Biochemist: The target is a MoaD/ThiS family protein from Candidatus Nitrosocosmicus sp. SS: MQIVVKMTSSIQIKMLYFAQVRDITQIPNEVLEIKQNSSTKDLLTLLYNKYPKLKDEKNLSISINCLISNSDIVLRNLDEVALLPPISGG

The starting nanobody, numbered sequentially like the target, is: DVQLQESGGGLVQAGGSLRLSCAASGSLSSFWYTGWWRQAPGKEREFVARILKSGTTELADSVKGRFTISIDSAENTLALQMNRLKPEDTAVYYCFALDDGRYWGQGTQVTVSS

Predicted structure:
Amino acid sequence: MQIVVKMTSSIQIKMLYFAQVRDITQIPNEVLEIKQNSSTKDLLTLLYNKYPKLKDEKNLSISINCLISNSDIVLRNLDEVALLPPISGG
Amino acid sequence: DVQLQESGGGLVQAGGSLRLSCAASGSLSSFWYTGWWRQAPGKEREFVARILKSGTTELADSVKGRFTISIDSAENTLALQMNRLKPEDTAVYYCFALDDGRYWGQGTQVTVSS
């Protein structure tokens, strides 16, 4: 008799929050557990649901492992993702 | 608060080897990950190698087969063994640690002459 066990595949992401992003989250960092094969867009959707005020921040910059990301990419276990305000001061 | 200090940089002929070390004020094995980045003149800082807290290592394609990253837990040092060095490996090499934030060393110069 075969016992079928459902396996939930997940990865851990270290989030870093800077400047006014940190003011919204009220924490400088956190670990999120998300589905394996989640993308940058999937992560942002989750974050917008968790922190609705993030939608008020125009042109947030996203870095993945210290590199600014301009495209939607698949995240890997133990990746670091930073949310930064836009670099422009004006 | 994490402090990182690199050593072992220098001038070496192409084809030669160098071993970089990074001493840390906190336990290296407890960081989210730690590793090496480099910046050549006029270029963006680029990833070289990292060790995740899982123990998994990752290296940039340009250094695979030539560089090895390791942690000496007894000495609490991160090492980068660089073999078969090429002039294009010339850069300032930075130790990096991710913990409650991003921490960078001051950098050590590696110069590979042809």
């Amino acid at each position: 008799m075969q016992i079928v066990v459902k396996m939930t595949s997940s990865i851990q992401i270290k989030m870093l929050y800077f400047a006014q992003v940190r003011d919204i989250t009220q924490i400088p960092n956190e670990v999120l557990e998300i589905k394996q094969n989640s993308s940058t867009k999937d992560l942002l959707t989750l974050l917008y649901n968790k922190y609705p005020k993030l939608k008020d921040e125009k042109n947030l910059s996203i870095s993945i492992n210290c590199l600014i990301s301009n495209s939607d990419i698949v995240l890997r276990n133990l990746d670091e993702v930073a949310l930064l305000p836009p670099i422009s001061g004006g | 608060d994490v402090q990182l200090q690199e050593s072992g940089g220098g001038l070496v002929q192409a084809g030669g080897s160098l071993r970089l070390s990074c001493a840390a004020s906190g336990s290296l094995s407890s960081f989210w990950y730690t590793g090496w980045w480099r910046q050549a003149p006029g270029k963006e800082r680029e990833f070289v190698a990292r060790i995740l807290k899982s123990g998994t290592t990752e290296l940039a394609d340009s250094v695979k087969g030539r560089f090895t990253i390791s942690i000496d837990s007894a000495e609490n040092t991160l090492a980068l063994q660089m073999n078969r060095l090429k002039p294009e490996d010339t850069a300032v090499y930075y130790c990096f640690a991710l913990d409650d934030g991003r921490y960078w060393g001051q950098g050590t110069q590696v110069t590979v002459s042809s």

Structural biologist: Every structure and binding outcome here is computed by a model rather than measured.

Biochemist: What do R50Y, L52M and R102S do to the nanobody?

Structural biologist: Predicted affinity decreases sharply, and the model cannot place the mutant reliably. In the starting design, Arg50 in CDR2 forms a salt bridge with target Asp79, Leu52 rests against target Leu78, and Arg102 in CDR3 pairs with target Glu80. Removing both positive charges may leave those acids without partners.

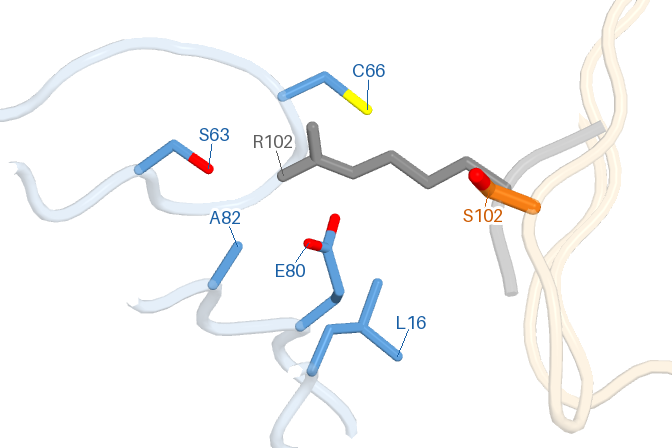
R102S overlaid near target Leu16, Ser63, Cys66 and Glu80, with the old side chain gray, the new orange and target residues blue. Throughout, dashed lines are the polar contacts of just the one model drawn; the text follows the consensus of the predictions, so the two can differ.

Biochemist: What about F96I, D100W and G101S, all in CDR3?

Structural biologist: This mutant falls far behind in the prediction, with no dependable pose. Phe96 normally lies against target Cys66, Asp100 hydrogen-bonds through its backbone to target Asn29, and Gly101 grazes target Leu16. Added bulk and lost glycine flexibility might reshape the loop.

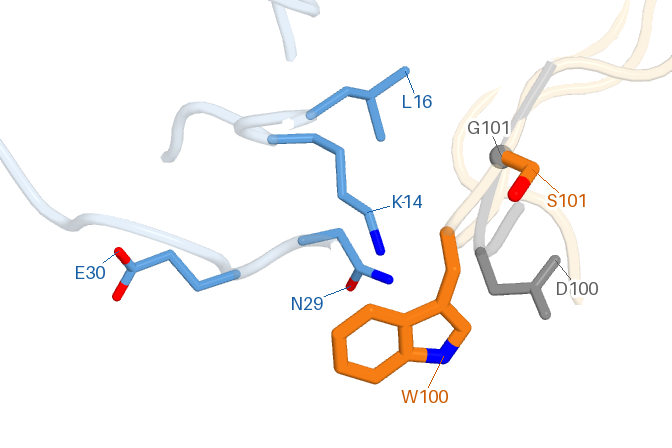
D100W and G101S overlaid near target Lys14, Leu16 and Asn29.

Biochemist: And W32L, Y33F and D100S?

Structural biologist: It is predicted to bind far more weakly, in an uncertain orientation. Trp32 in CDR1 covers target Gln12, Lys14, Val31 and Leu78, and hydrogen-bonds to that leucine's backbone. Leucine offers neither the broad ring nor its NH, a plausible cost, whereas Tyr33 has only marginal contacts to lose.

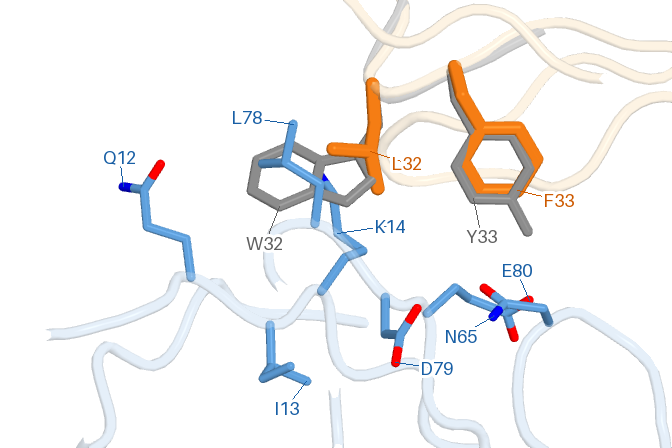
W32L and Y33F overlaid near target Lys14, Asn65 and Leu78.

Biochemist: How does R50Q with F96L and G101W fare?

Structural biologist: Predicted affinity decreases greatly, leaving placement unresolved. Glutamine cannot supply Arg50's charge to target Asp79, leucine removes the ring beside target Cys66, and tryptophan may crowd CDR3. Their effects cannot be separated.

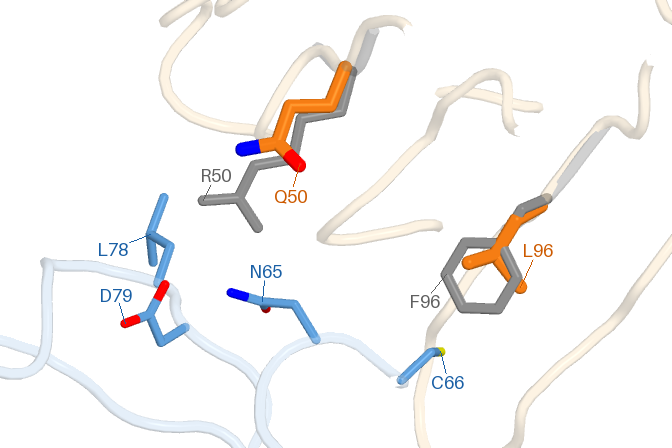
R50Q and F96L overlaid near target Asn65, Cys66 and Asp79.

Biochemist: Suppose we combine W32F with Y33F and D100S.

Structural biologist: That comes out far behind in the prediction and lacks a convincing pose. Phenylalanine keeps position 32 aromatic but cannot donate a hydrogen bond to target Leu78. The two companion changes could equally be responsible.

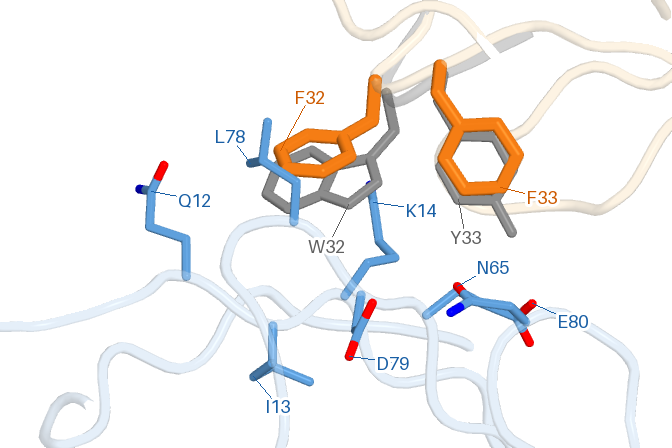
W32F and Y33F overlaid near target Gln12, Lys14 and Leu78.

Biochemist: And W32F and D100S with L98T?

Structural biologist: Much weaker binding is predicted, without a settled arrangement. Leu98 in CDR3 nestles against target Lys14, Leu16 and Glu80. Smaller, more polar threonine probably fills that space less well, while the Trp32 ring shrinks too.

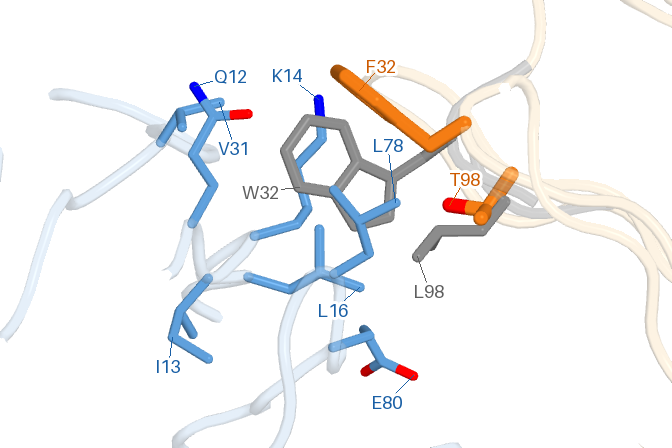
W32F and L98T overlaid near target Lys14, Leu16 and Leu78.

Biochemist: What happens with S54W, E58W and D99W?

Structural biologist: Predicted affinity decreases steeply, and the docking is unreliable. In CDR2, Ser54 only brushes target Leu78, while Glu58 forms a salt bridge with target Arg76 that tryptophan cannot make. Asp99 binds target Lys14 through its backbone, so the effect there is less clear.

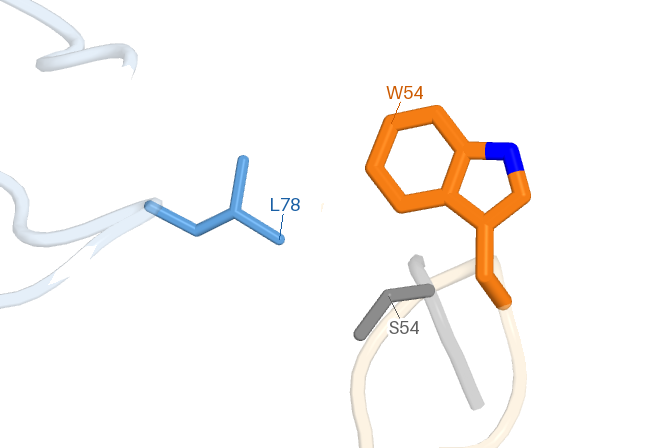
S54W overlaid near target Leu78.

Biochemist: What about Y33W, R50K and D99V?

Structural biologist: Predicted affinity increases, making this the current lead. Where Tyr33 hardly reached the target, Trp33 leans against and hydrogen-bonds to its Asn65. Val99 preserves the backbone bond to target Lys14, and Trp32 gains contact with target Ile13. Lys50 loses arginine's bonds to target Asn65 and Asp79, so those are dispensable here. The fuller CDR1 contact may compensate.

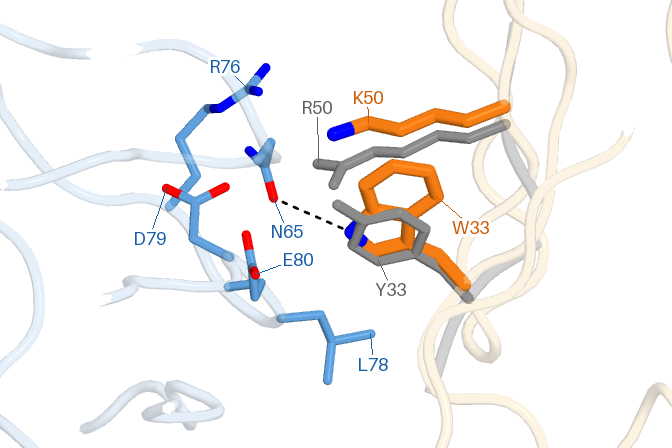
Y33W and R50K near target Asn65, Arg76, Asp79 and Glu80.

Biochemist: On that design, what do K50R, F96Y and G101K do?

Structural biologist: The mutant is predicted to bind much more tightly and becomes the current lead, retaining Trp33 and Val99. Arg50 recovers its bonds to target Asn65 and Asp79, though it sits near the positive target Arg76, as lysine did. Tyr96 keeps the contact with target Cys66 and adds a hydrogen bond to target Glu80, which phenylalanine cannot make.

Trp33 shifts its hydrogen bond from Asn65 to that same glutamate, Leu98 picks up target Leu16, and Arg102 reaches target Phe18. Lys101 makes no lasting contact. Better pairing of the target's acids is a plausible explanation, but no change is tested alone.

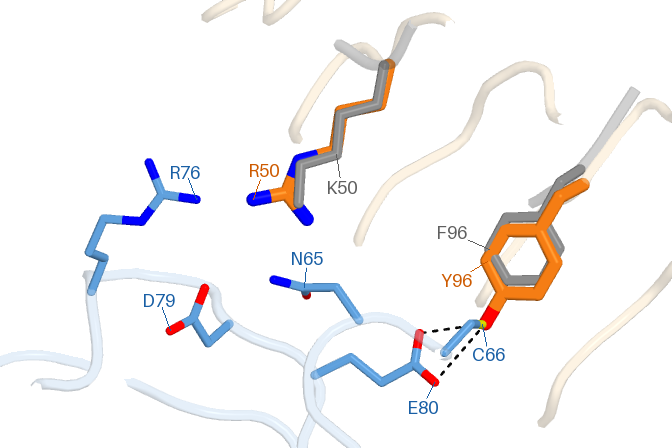
K50R and F96Y near target Asn65, Cys66, Asp79 and Glu80.

Biochemist: How about S54F, E58D and Y96I?

Structural biologist: It lands far behind the current lead in the prediction, with its position in doubt. Isoleucine cannot reproduce Tyr96's hydrogen bond to target Glu80, and the shorter Asp58 may struggle to reach target Arg76.

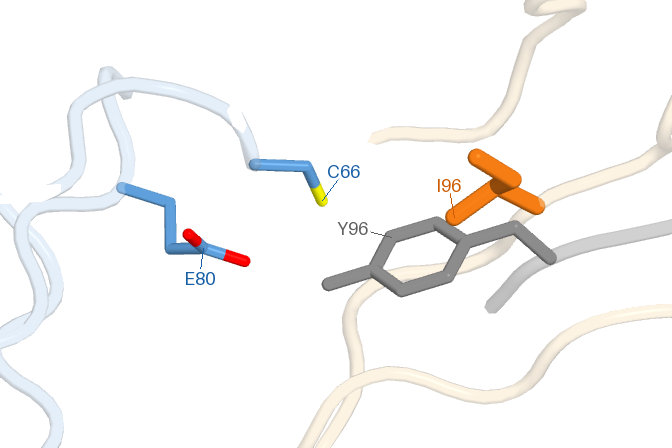
Y96I near target Cys66 and Glu80.

Biochemist: And L52I, S54A and Y96D?

Structural biologist: Predicted affinity decreases dramatically, and no trustworthy complex emerges. Asp96 would replace a ring and a hydrogen-bond donor with negative charge near target Glu80, possibly repelling it. The other changes are subtler reshapings beside target Leu78.

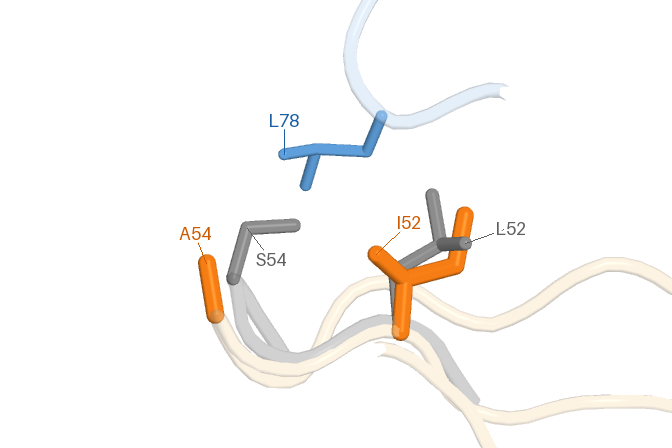
L52I and S54A overlaid near target Leu78.

Biochemist: What if L52I accompanies W32D and D100F?

Structural biologist: Predicted binding is far weaker, and the pose is doubtful. Trp32 covers a partly greasy patch including target Ile13, Val31 and Leu78, which a small, charged aspartate seems poorly suited to bury. Phe100 could in principle keep the backbone bond to target Asn29.

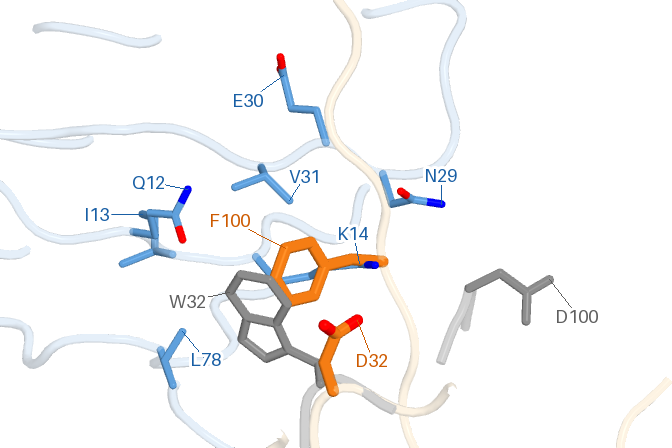
W32D and D100F overlaid near target Ile13, Asn29, Val31 and Leu78.

Biochemist: What do R50L, S54T and R102E give?

Structural biologist: A large decrease in predicted affinity, with no clear docking. Arg102 lies along target Leu16, Phe18 and Cys66, hydrogen-bonds to target Ser63 and pairs with target Glu80. Glutamate reverses that charge, while Leu50 cannot pair with target Asp79, so electrostatics probably contribute.

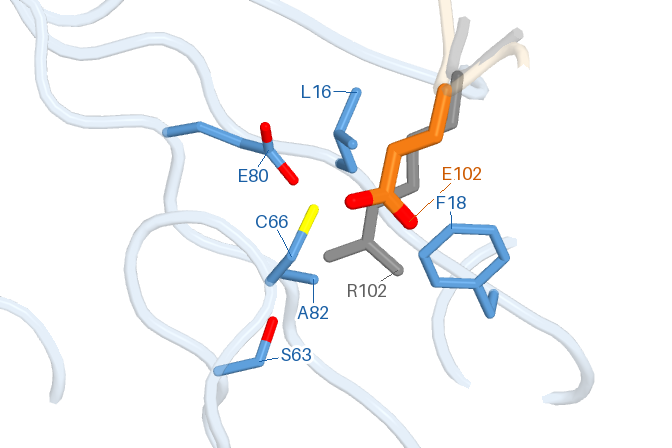
R102E overlaid near target Leu16, Phe18, Ser63 and Glu80.

Biochemist: How do W33F, K53R and Y96F compare?

Structural biologist: They come out far behind in the prediction, without a reliable placement. Both phenylalanines lack the donors that Trp33 and Tyr96 offer target Glu80, which may matter jointly. Arg53 keeps the charge of Lys53, which rests on target Leu78.

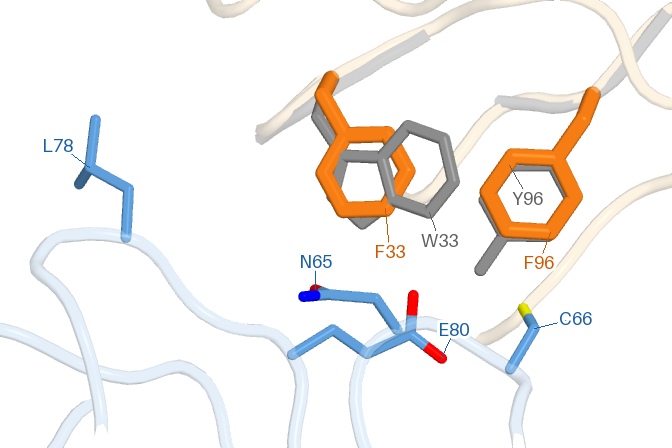
W33F and Y96F overlaid near target Asn65, Cys66 and Glu80.

Biochemist: And W32F, W33F and E58D?

Structural biologist: Here predicted affinity decreases heavily, and the model settles on no firm pose. Each change keeps its chemical class, yet CDR1 loses its donors to target Leu78 and Glu80, and the acid facing target Arg76 shortens. Exact reach and hydrogen bonding may count for more than resemblance.

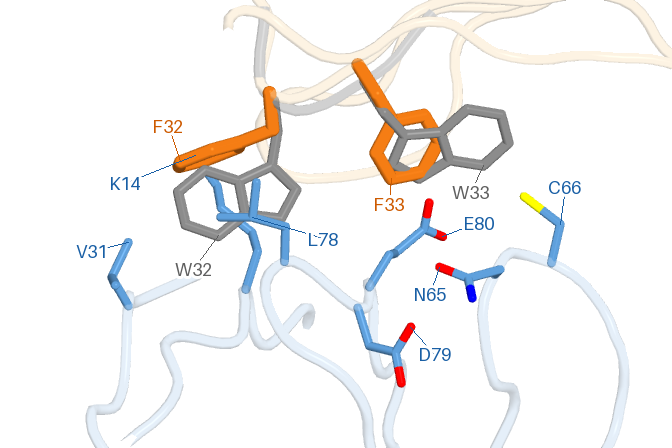
W32F and W33F overlaid near target Lys14, Asn65, Leu78 and Glu80.

Biochemist: What about W32F with Y96F and V99D?

Structural biologist: This is predicted to bind much more weakly, and its geometry is uncertain. Phe96 and Asp99 both belong to the starting design, so the interface can accommodate them. That casts suspicion on losing Trp32's grip around target Leu78, although the reversions may also cost something.

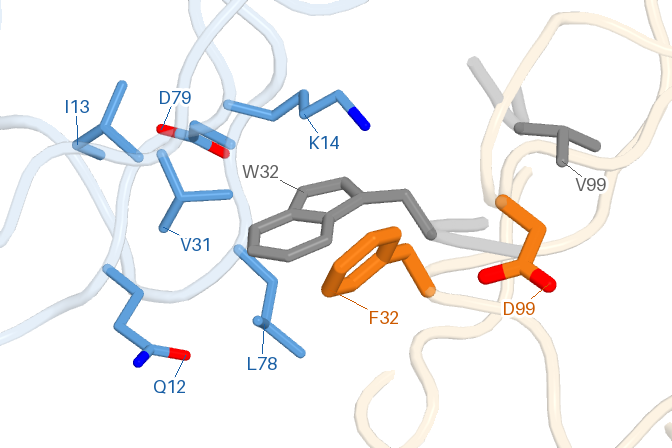
W32F and V99D near target Gln12, Lys14, Val31 and Leu78.

Biochemist: Where do R50N, L52F and D100S land?

Structural biologist: Far behind in the prediction, with no credible pose. Asparagine lacks Arg50's reach and charge toward target Asp79, and Phe52 may crowd target Leu78. Asp100's backbone contact with target Asn29 does not explain what serine would do.

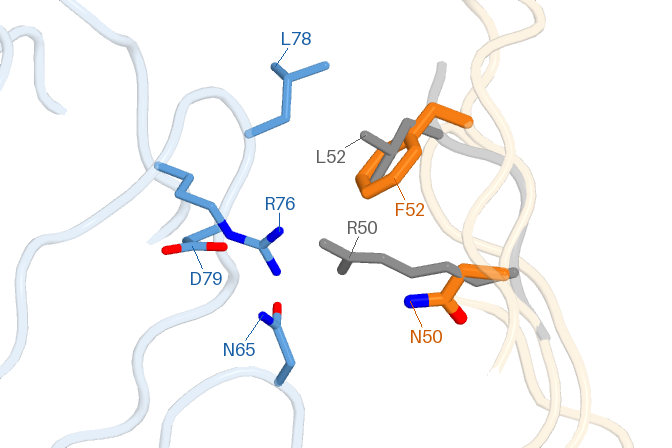
R50N and L52F overlaid near target Asn65, Arg76, Leu78 and Asp79.

Biochemist: Suppose we take W32F, K53R and Y96F.

Structural biologist: Predicted affinity decreases greatly, and the nanobody docks differently. Phe32 leaves the patch around target Leu78 for target Phe18, Ser63, Cys66, Ala82 and Leu84. Arg53 trades Leu78 for a salt bridge with target Glu80, and Phe96 has no steady contact. The new contacts apparently fail to repay those lost.

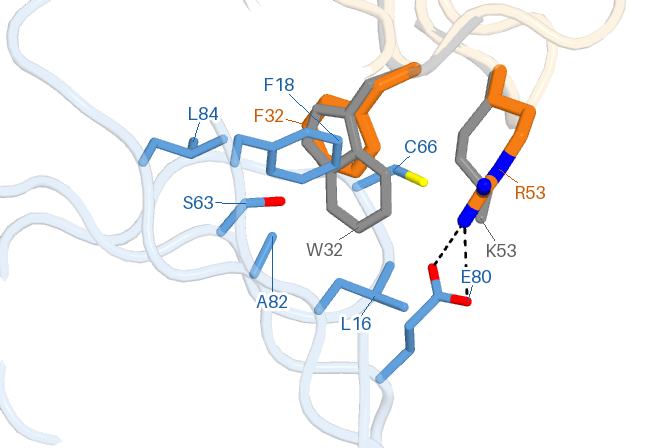
W32F and K53R near target Phe18, Cys66 and Glu80, with the old binder laid onto the new pose.

Biochemist: And S54F, E58P and L98G?

Structural biologist: Far weaker binding is predicted, with the orientation unresolved. Proline cannot maintain Glu58's salt bridge to target Arg76, and glycine strips away Leu98's side chain beside target Lys14, Leu16 and Glu80. Both might also disturb the backbone.

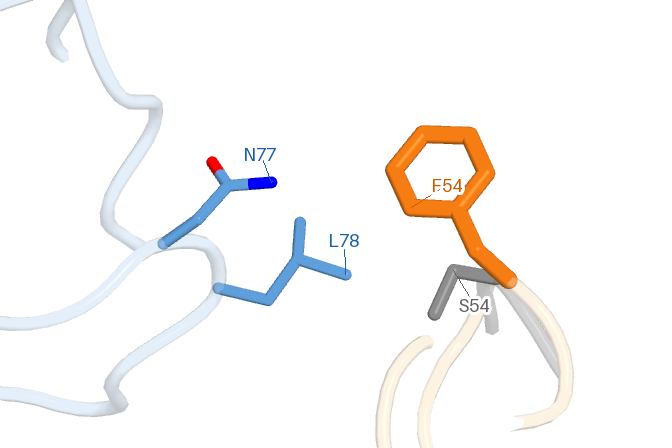
S54F overlaid near target Asn77 and Leu78.

Biochemist: Which design is best overall?

Structural biologist: The current lead, carrying Y33W, F96Y, D99V and G101K, with Arg50 restored. It is predicted to bind much more tightly than the start, through a confidently modelled interface. Its sequence is: DVQLQESGGGLVQAGGSLRLSCAASGSLSSFWWTGWWRQAPGKEREFVARILKSGTTELADSVKGRFTISIDSAENTLALQMNRLKPEDTAVYYCYALVDKRYWGQGTQVTVSS

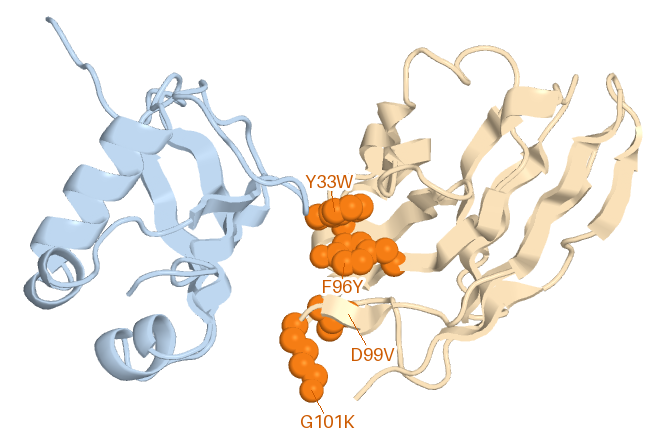
The whole final complex, target pale blue and binder pale orange, with side chains that differ from the start as orange spheres.

Biochemist: So what does this target want from a binder?

Structural biologist: The predictions favor large aromatics that also donate hydrogen bonds: Trp32 over the target patch around Val31 and Leu78, and Trp33 and Tyr96 directed at target Glu80. They favor complementary charges, with Arg102 at that glutamate, Arg50 at target Asp79 and Glu58 at target Arg76, although Lys50 is tolerated.

The binder's Leu52 and Lys53 rest on target Leu78, Leu98 covers target Leu16, and framework Trp37, never varied, lies against target Asn65, Cys66 and Leu67. Binder positions 99 and 100 bond through their backbones, so their side-chain needs are less clear.

The predictions argue against shrinking the CDR1 tryptophans or Leu98, removing the donors to target Glu80, or placing acids near it. Since every mutant combines changes, these preferences remain inferences.